This antibody covers a mixed surface on its target, a bacterial polymerase beta nucleotidyltransferase domain-containing protein. Two helices supply greasy and positively charged side chains, and the loops and strands beside them add acidic, basic and polar groups. A good partner therefore has to match charges and fill greasy patches at once. Both the structures and the changes in binding described here were computed by a model, not measured, so whether any design really binds is unknown.

Target sequence: MNALIKEKVGLFLERLSDNGITPEKAYIFGSYAKGIENRLSDIDIAIISSGLSNDRFKERIRLMKIAYSVDSRIEPVPFNSATFVEEDPLVWEILTTGMLL

Starting antibody, VH followed by VL: VH: QVQLQQSGAELVRPGTSVKVSCKASGYTFTHHAIEWIKQRPGQGLEWIGVIDLWFDEINYNEKFRVKATLTADKSSSTAYMQLSSLTSDDSAVYFCAREPLNYWGQGTLVTVSA VL: DIVMTQAAPSVPVTPGESVSISCRSSKSLLKSSGRNSLFWFLQRPGQSPQVLIYRASIRLSGVPDRFSGSGSGTAFTLRISRVEAEDVGVYYCMQSFSDPLTFGSGTRLEIK

Structure prediction before any mutation:
């Protein structure tokens, strides 16, 4: 994975913590994890924390406002720790094709 | 604060070249690509291309591939766009912007006059 | 290239009223992630363009909540409620789905 992307992702995780969102786990997934990205591709990041509510839409908007300050291509996908389970097809994709941070 | 400061207005003759500069400050210059946009008077916006300073990659709009040359000097945090073989159609305001167009320079007016 | 169409070159508005500005693309801007690669810009007279909305509906920090973006695929709308004098300028949509990036022709907001 591209060193600049790793640095931007690291900064994003730092800013989440600065804003009271402590990531318990984080994964890069999608095109960046698969090595098929281009300059316009989203940087898909799963954020797992017990501090995130089950309202993924509301939490996604909250995370996206923080992500914008780093790189507007960052696409955070929030999970409450309790909802990050293999029965969710998206979680299965993240666990099998993603890169743990 | 992120700032992109462009060079001043240019009055040039047809058939010559001009080089517009865009000095960046307030962020690490190589961490964000610089994009260039043309605006003719009273008209819309055209994307010229992007220079990625980390990977030293340049993507041009095919319309501008021969007309424009994008370069940068990392030591001075300055991006450049050179326009060659100028004609009256090249008279426009030219903007630099940081990828993905969320911070813009003030624009540089280029006037091509016989 | 993806063609971006703003059918109205200008829209007159009375201060305090609401207005909608339309934008259409020749190709769907919806990525497989479910996100639309669409920006809205405002260019005030004598100024550089500024981003208002990205991903069709996400307001940038500092943009008043009276600006809202909606739409998906090939049809998008910018809505401005309670229009103020400072909202005068030209509004552009732009696609970031594929290179080259392309803009609509612009819609000028005019106080009548």

Residues are numbered sequentially along each chain, and H: and L: mark the antibody's heavy and light chains. Names without a prefix belong to the target. In the starting model, the heavy chain lay over Asn2, Leu4 and Lys8 and reached Arg39 and Arg73. The light chain covered Leu40, Tyr68 and the stretch from Ser72 to Glu75.

## H:histidine 32 to tyrosine

This swap in CDR-H1 was computed to be favorable, and it was carried forward into the parent sequence. H:His32 had made only slight contact with Lys8 and Val70. H:Tyr32 packed against Lys8 and Asp71, and its side chain hydrogen-bonded to the backbone of Val70. The likely reason is that tyrosine offered a larger surface while keeping a polar group.

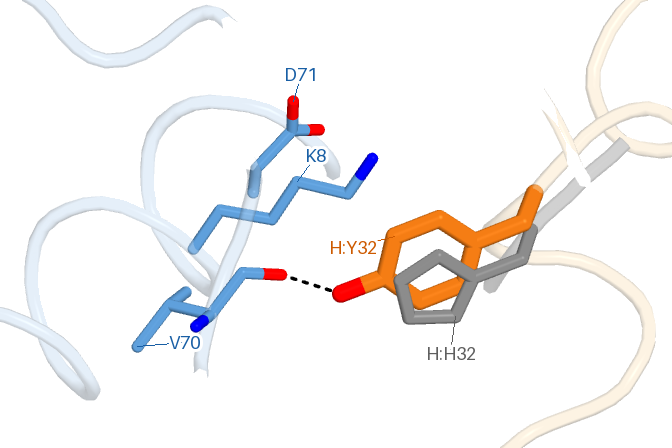
H:histidine 32 to tyrosine, with the old side chain in gray, the new one in orange and target residues Lys8, Val70 and Asp71 in blue. Here and below, any dashes link polar atoms that lie close in one sampled model; only those that persist from model to model count as bonds in the text.

## L:tyrosine 54 to arginine

The design with this framework swap, right beside CDR-L2, was expected to be a weaker binder, so the parent sequence stayed as it was. L:Tyr54 had packed on Met64. The model could not place the arginine with any confidence, so no contact can be credited to it. A charged, flexible chain was probably a poor stand-in for an aromatic ring against greasy Met64.

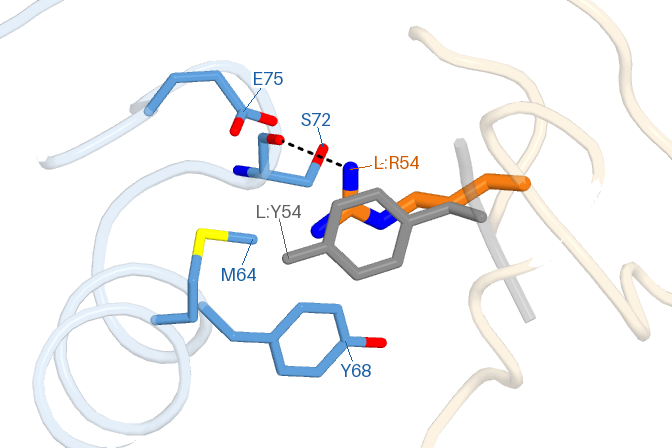
L:tyrosine 54 to arginine, shown with Met64, Tyr68, Ser72 and Glu75.

## L:serine 33 to tyrosine

Computed to be favorable, this CDR-L1 swap joined the parent sequence. The small serine had only grazed Asp42. L:Tyr33 packed on Phe29, Gly30, Asp44, Leu90 and Glu93, and hydrogen-bonded to Glu93. Elsewhere, H:Glu99 lost its salt bridge with Arg39. The broad new contact, which an aromatic side chain is large enough to make, plausibly outweighed that loss.

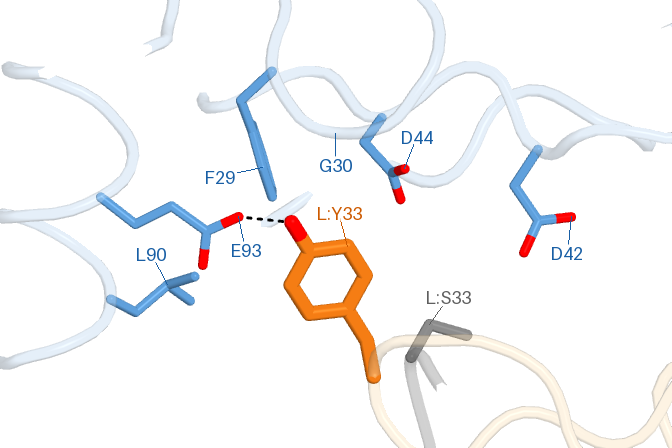
L:serine 33 to tyrosine, shown with Phe29, Gly30, Asp42, Asp44, Leu90 and Glu93.

## H:phenylalanine 55 to tyrosine

With this swap in CDR-H2, the design was expected to be a stronger binder, and it became the new parent sequence. H:Phe55 had packed on Asn2. H:Tyr55 kept that packing and added a hydrogen bond to the same residue, a sensible match between a hydroxyl and a polar side chain. H:His31 also gained a hydrogen bond to Glu7.

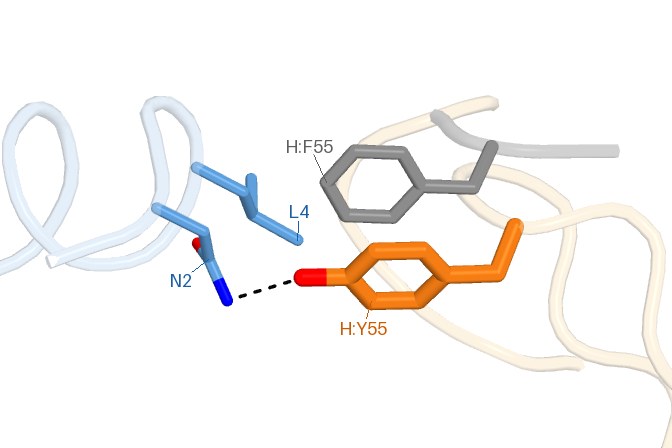
H:phenylalanine 55 to tyrosine, shown with Asn2 and Leu4.

## L:aspartate 99 to asparagine

This CDR-L3 swap was computed to be strongly unfavorable, and the parent sequence was kept. L:Asp99 had formed a salt bridge with Arg39. L:Asn99 is nearly the same size but uncharged, and it managed only a faint contact with Leu40. Losing the negative charge opposite Arg39 is the likeliest reason for so large a drop.

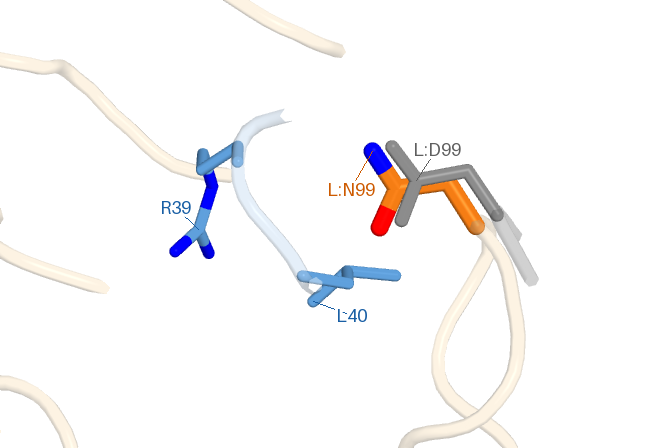
L:aspartate 99 to asparagine, shown with Arg39 and Leu40.

## L:arginine 55 to isoleucine, with L:serine 96 to aspartate

Together, these swaps in CDR-L2 and CDR-L3 were computed to be unfavorable, and neither was kept. L:Arg55 had bridged Asp42 and Glu75, packed on Met64 and Glu75, and hydrogen-bonded to the backbone of Ser72. L:Ile55 retained only the packing on Met64. Position 96 touched Leu40 lightly both before and after. The lost charge pairs may explain much of the result, but the two swaps were not tested apart.

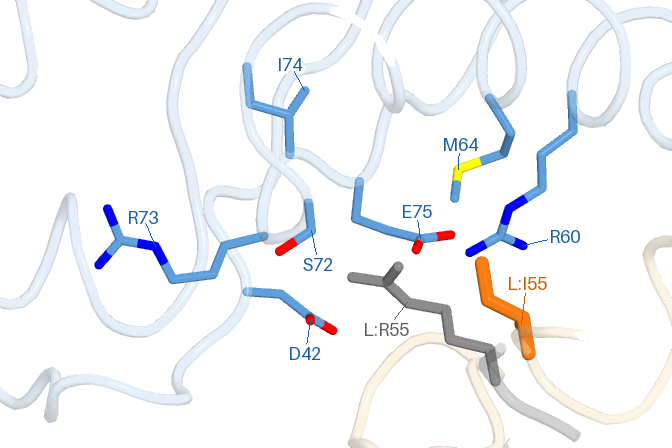
L:arginine 55 to isoleucine, shown with Asp42, Arg60, Met64, Ser72, Arg73, Ile74 and Glu75.

## L:tyrosine 54 to glutamate

The design carrying this swap was expected to be a weaker binder, leaving the parent sequence unchanged. By now L:Tyr54 packed on Met64, Tyr68 and Ser72. L:Glu54 lost Met64 and only brushed the other two. As with arginine here, a charged side chain probably could not replace the ring's packing. H:His31 also lost its hydrogen bond to Glu7.

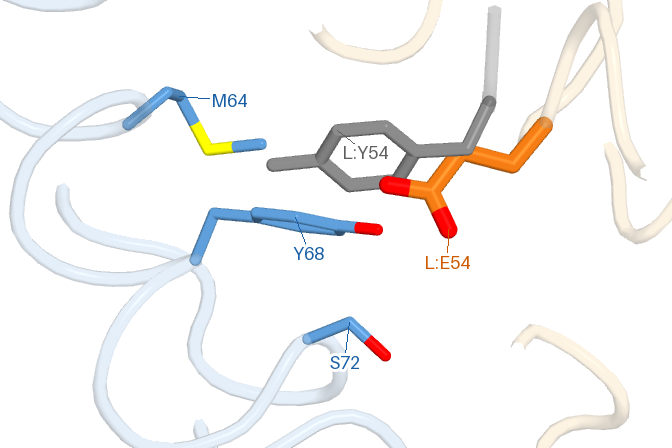
L:tyrosine 54 to glutamate, shown with Met64, Tyr68 and Ser72.

## L:tyrosine 33 to arginine, with L:tyrosine 54 to leucine

This pair was computed to be unfavorable, and the parent sequence stood. L:Arg33 made a salt bridge with Glu93 and still packed on Phe29, but it gave up the packing on Gly30, Asp44 and Leu90. L:Leu54 packed on Tyr68 alone. Both positions lost an aromatic ring and some contact, which may be why the pair fell short. The share belonging to each is unknown.

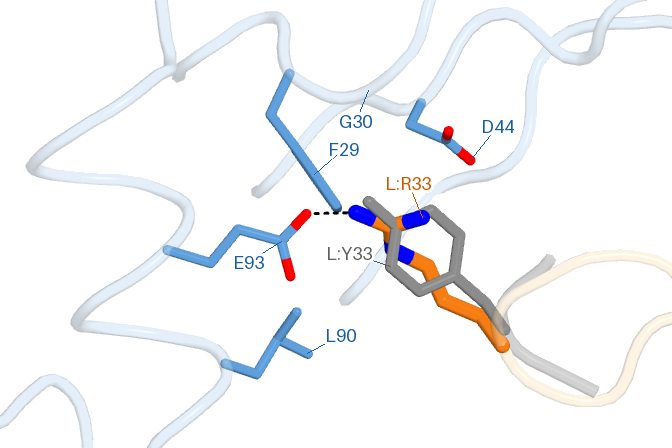
L:tyrosine 33 to arginine, shown with Phe29, Gly30, Asp44, Leu90 and Glu93.

## H:glutamate 99 to alanine

This CDR-H3 swap was computed to be neutral, and the parent sequence was retained. H:Glu99 had formed a salt bridge with Arg73, while H:Ala99 made no lasting contact with the target. On paper that is a real loss. The even result suggests that this charge pair contributed little in the model, though the contacts do not show why.

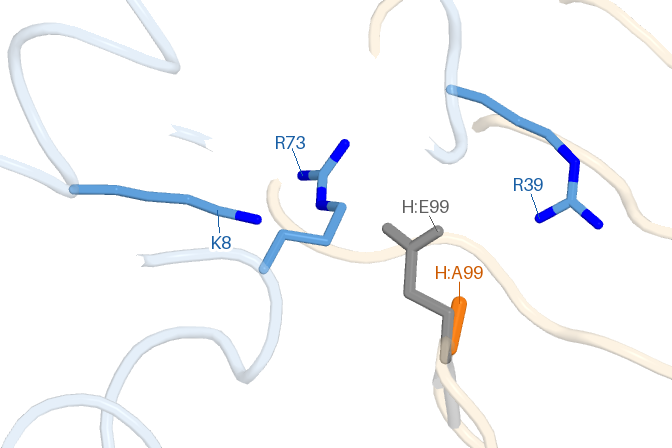
H:glutamate 99 to alanine, shown with Lys8, Arg39 and Arg73.

## H:asparagine 102 to glycine, with L:arginine 35 to serine

Made together in CDR-H3 and CDR-L1, these swaps were expected to give a stronger binder, and both entered the parent sequence. H:Asn102 had packed on Tyr68, which H:Gly102 scarcely reached. L:Arg35 had bridged Asp42, Asp44 and Glu75 but sat near the like-charged Arg60; L:Ser35 kept just a hydrogen bond to Glu75. L:Tyr54 gained a hydrogen bond to the backbone of Met64. Relief from the repulsion at Arg60 may have helped, but the contacts do not settle it, nor do they divide the credit.

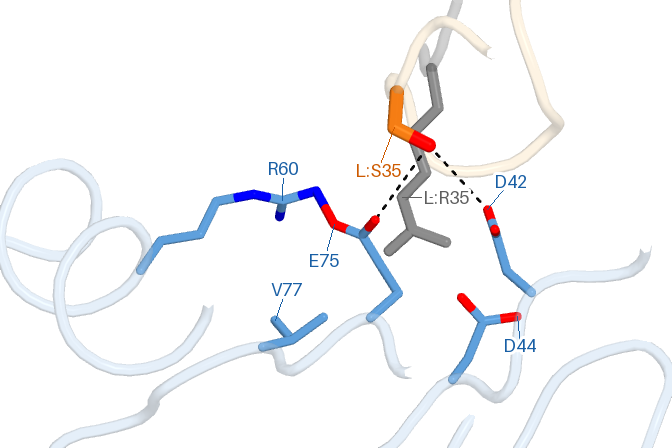
L:arginine 35 to serine, shown with Asp42, Asp44, Arg60, Glu75 and Val77.

## H:histidine 31 to lysine

Little changed in the computed binding with this CDR-H1 swap, and the parent sequence was kept. H:His31 had packed on Leu4, hydrogen-bonded to Glu7, and used its backbone to hydrogen-bond to Lys8. H:Lys31 preserved the packing and the backbone bond, and it turned the link to Glu7 into a salt bridge. Meanwhile, H:Glu35 lost its salt bridge with Arg39, so gain and loss may have cancelled out.

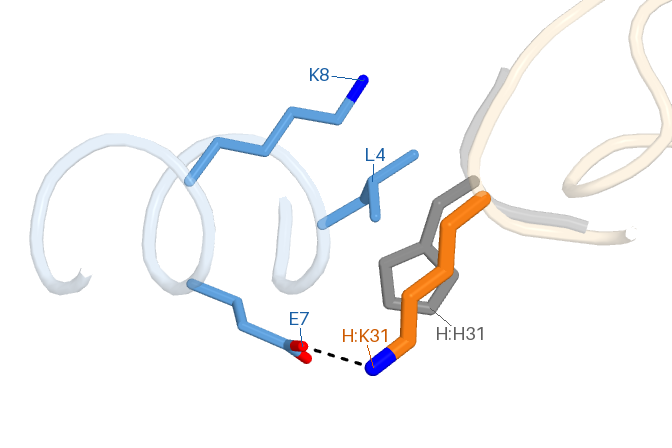
H:histidine 31 to lysine, shown with Leu4, Glu7 and Lys8.

## H:tryptophan 54 to isoleucine, with L:tyrosine 54 to arginine

The design with these two swaps was expected to be a much weaker binder, and neither was adopted. H:Trp54, in CDR-H2, had packed on Leu4; H:Ile54 only skimmed Asn2 and Arg73. L:Arg54 still packed on Tyr68 and hydrogen-bonded to the backbone of Ser72, but lost the bond to Met64. Nearby, H:Tyr55 lost its hydrogen bond to Asn2. Two aromatic side chains went at once, so the damage cannot be assigned to either.

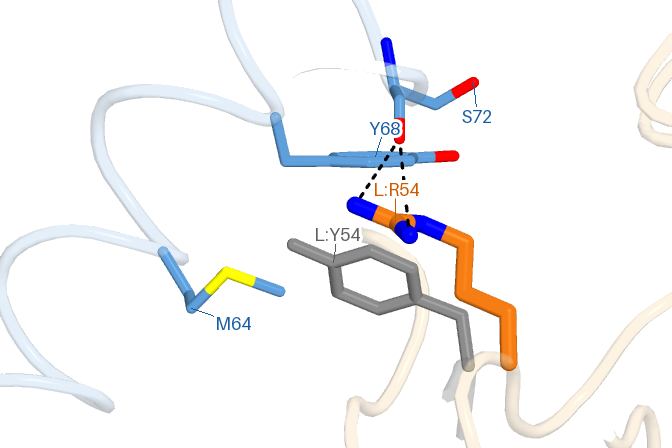
L:tyrosine 54 to arginine, shown with Met64, Tyr68 and Ser72.

## L:tyrosine 33 to serine

Putting back the starting residue was computed to be unfavorable, so tyrosine remained in the parent sequence. L:Ser33 hydrogen-bonded to Asp42, and L:Lys31 gained a salt bridge with the same residue. Those polar gains evidently did not make up for the lost contact with Phe29, Gly30, Asp44, Leu90 and Glu93. Serine is probably just too small to cover that area.

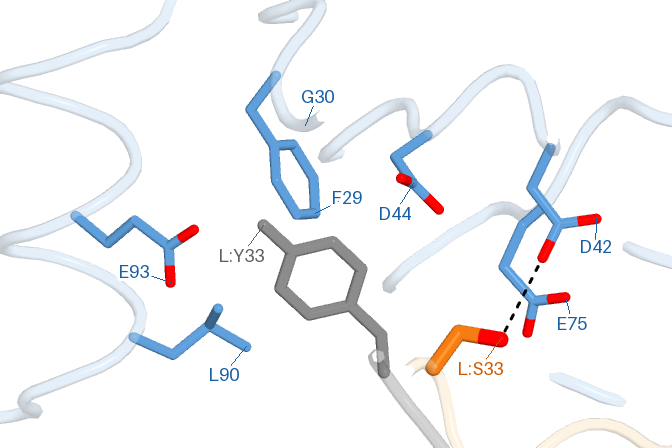
L:tyrosine 33 to serine, shown with Phe29, Gly30, Asp42, Asp44, Glu75, Leu90 and Glu93.

## L:arginine 59 to serine

This CDR-L2 swap was computed to be neutral, and the parent sequence did not change. Both L:Arg59 and L:Ser59 made only marginal contact with Lys65. Neighboring L:Ile58 gained some packing on Ile61, with no clear effect. A side chain at the edge of the interface had little to lose.

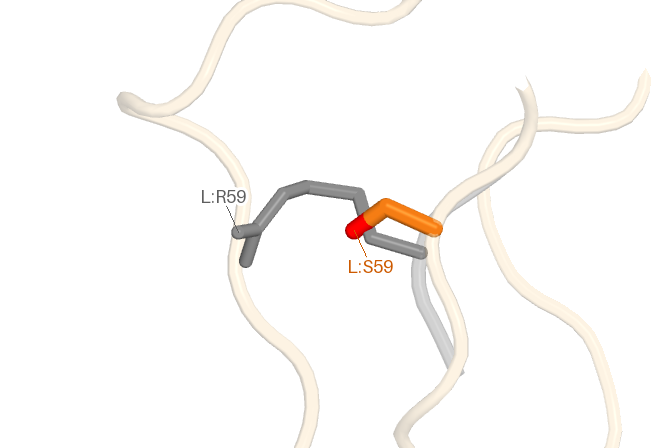
L:arginine 59 to serine, where no target residue lies close enough to be drawn.

## L:leucine 60 to phenylalanine

With this CDR-L2 swap, the design was expected to be a weaker binder, and leucine stayed. Both side chains packed on Tyr68, so the local contact does not explain the result. Two hydrogen bonds disappeared elsewhere, H:His31 to Glu7 and L:Ser35 to Glu75. The bulkier ring may have disturbed the fit, but that is only a guess.

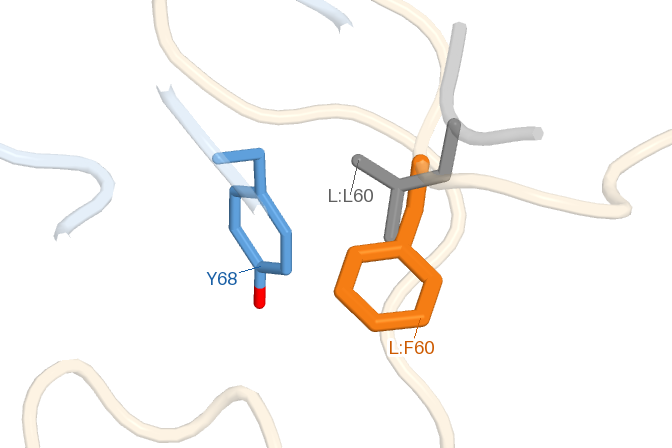
L:leucine 60 to phenylalanine, shown with Tyr68.

## The final design

The best design overall was the one that introduced H:Gly102 and L:Ser35, on top of H:Tyr32, L:Tyr33 and H:Tyr55. It was computed to be far more favorable than the starting antibody.

Final antibody, VH followed by VL: VH: QVQLQQSGAELVRPGTSVKVSCKASGYTFTHYAIEWIKQRPGQGLEWIGVIDLWYDEINYNEKFRVKATLTADKSSSTAYMQLSSLTSDDSAVYFCAREPLGYWGQGTLVTVSA VL: DIVMTQAAPSVPVTPGESVSISCRSSKSLLKSYGSNSLFWFLQRPGQSPQVLIYRASIRLSGVPDRFSGSGSGTAFTLRISRVEAEDVGVYYCMQSFSDPLTFGSGTRLEIK

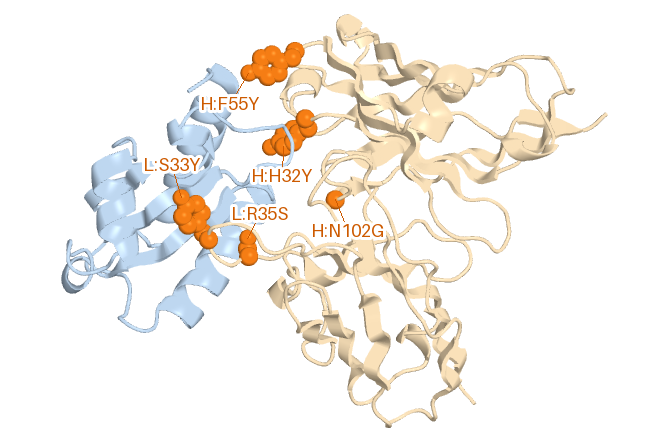
The whole final complex, with the target in pale blue, the binder in pale orange and the side chains that differ from the start as orange spheres.

## What this target wants from a binder

The predictions favor a negative charge at L:99, facing Arg39; even the near-identical but neutral asparagine was costly. They favor tyrosine at L:33, where it covers the area from Phe29 to Glu93, and serine fell short there. They also favor tyrosine at L:54 against Met64, Tyr68 and Ser72. Arginine and glutamate each did worse there on their own, and leucine was tried only alongside another swap.

On the heavy chain, tyrosine was preferred to histidine at H:32 and to phenylalanine at H:55, combining packing with a hydrogen bond. Arginine at L:55, near Asp42 and Glu75, and tryptophan at H:54, on Leu4, both look worth keeping, but their replacements were tested only in pairs. The same doubt covers the benefit of H:Gly102 and L:Ser35.

Positions H:31, H:99 and L:59 tolerated the one change tried at each. The main things to avoid are removing the charge at L:99, trading the light-chain tyrosines for small or charged side chains, and assuming that a bulkier group at L:60 will help.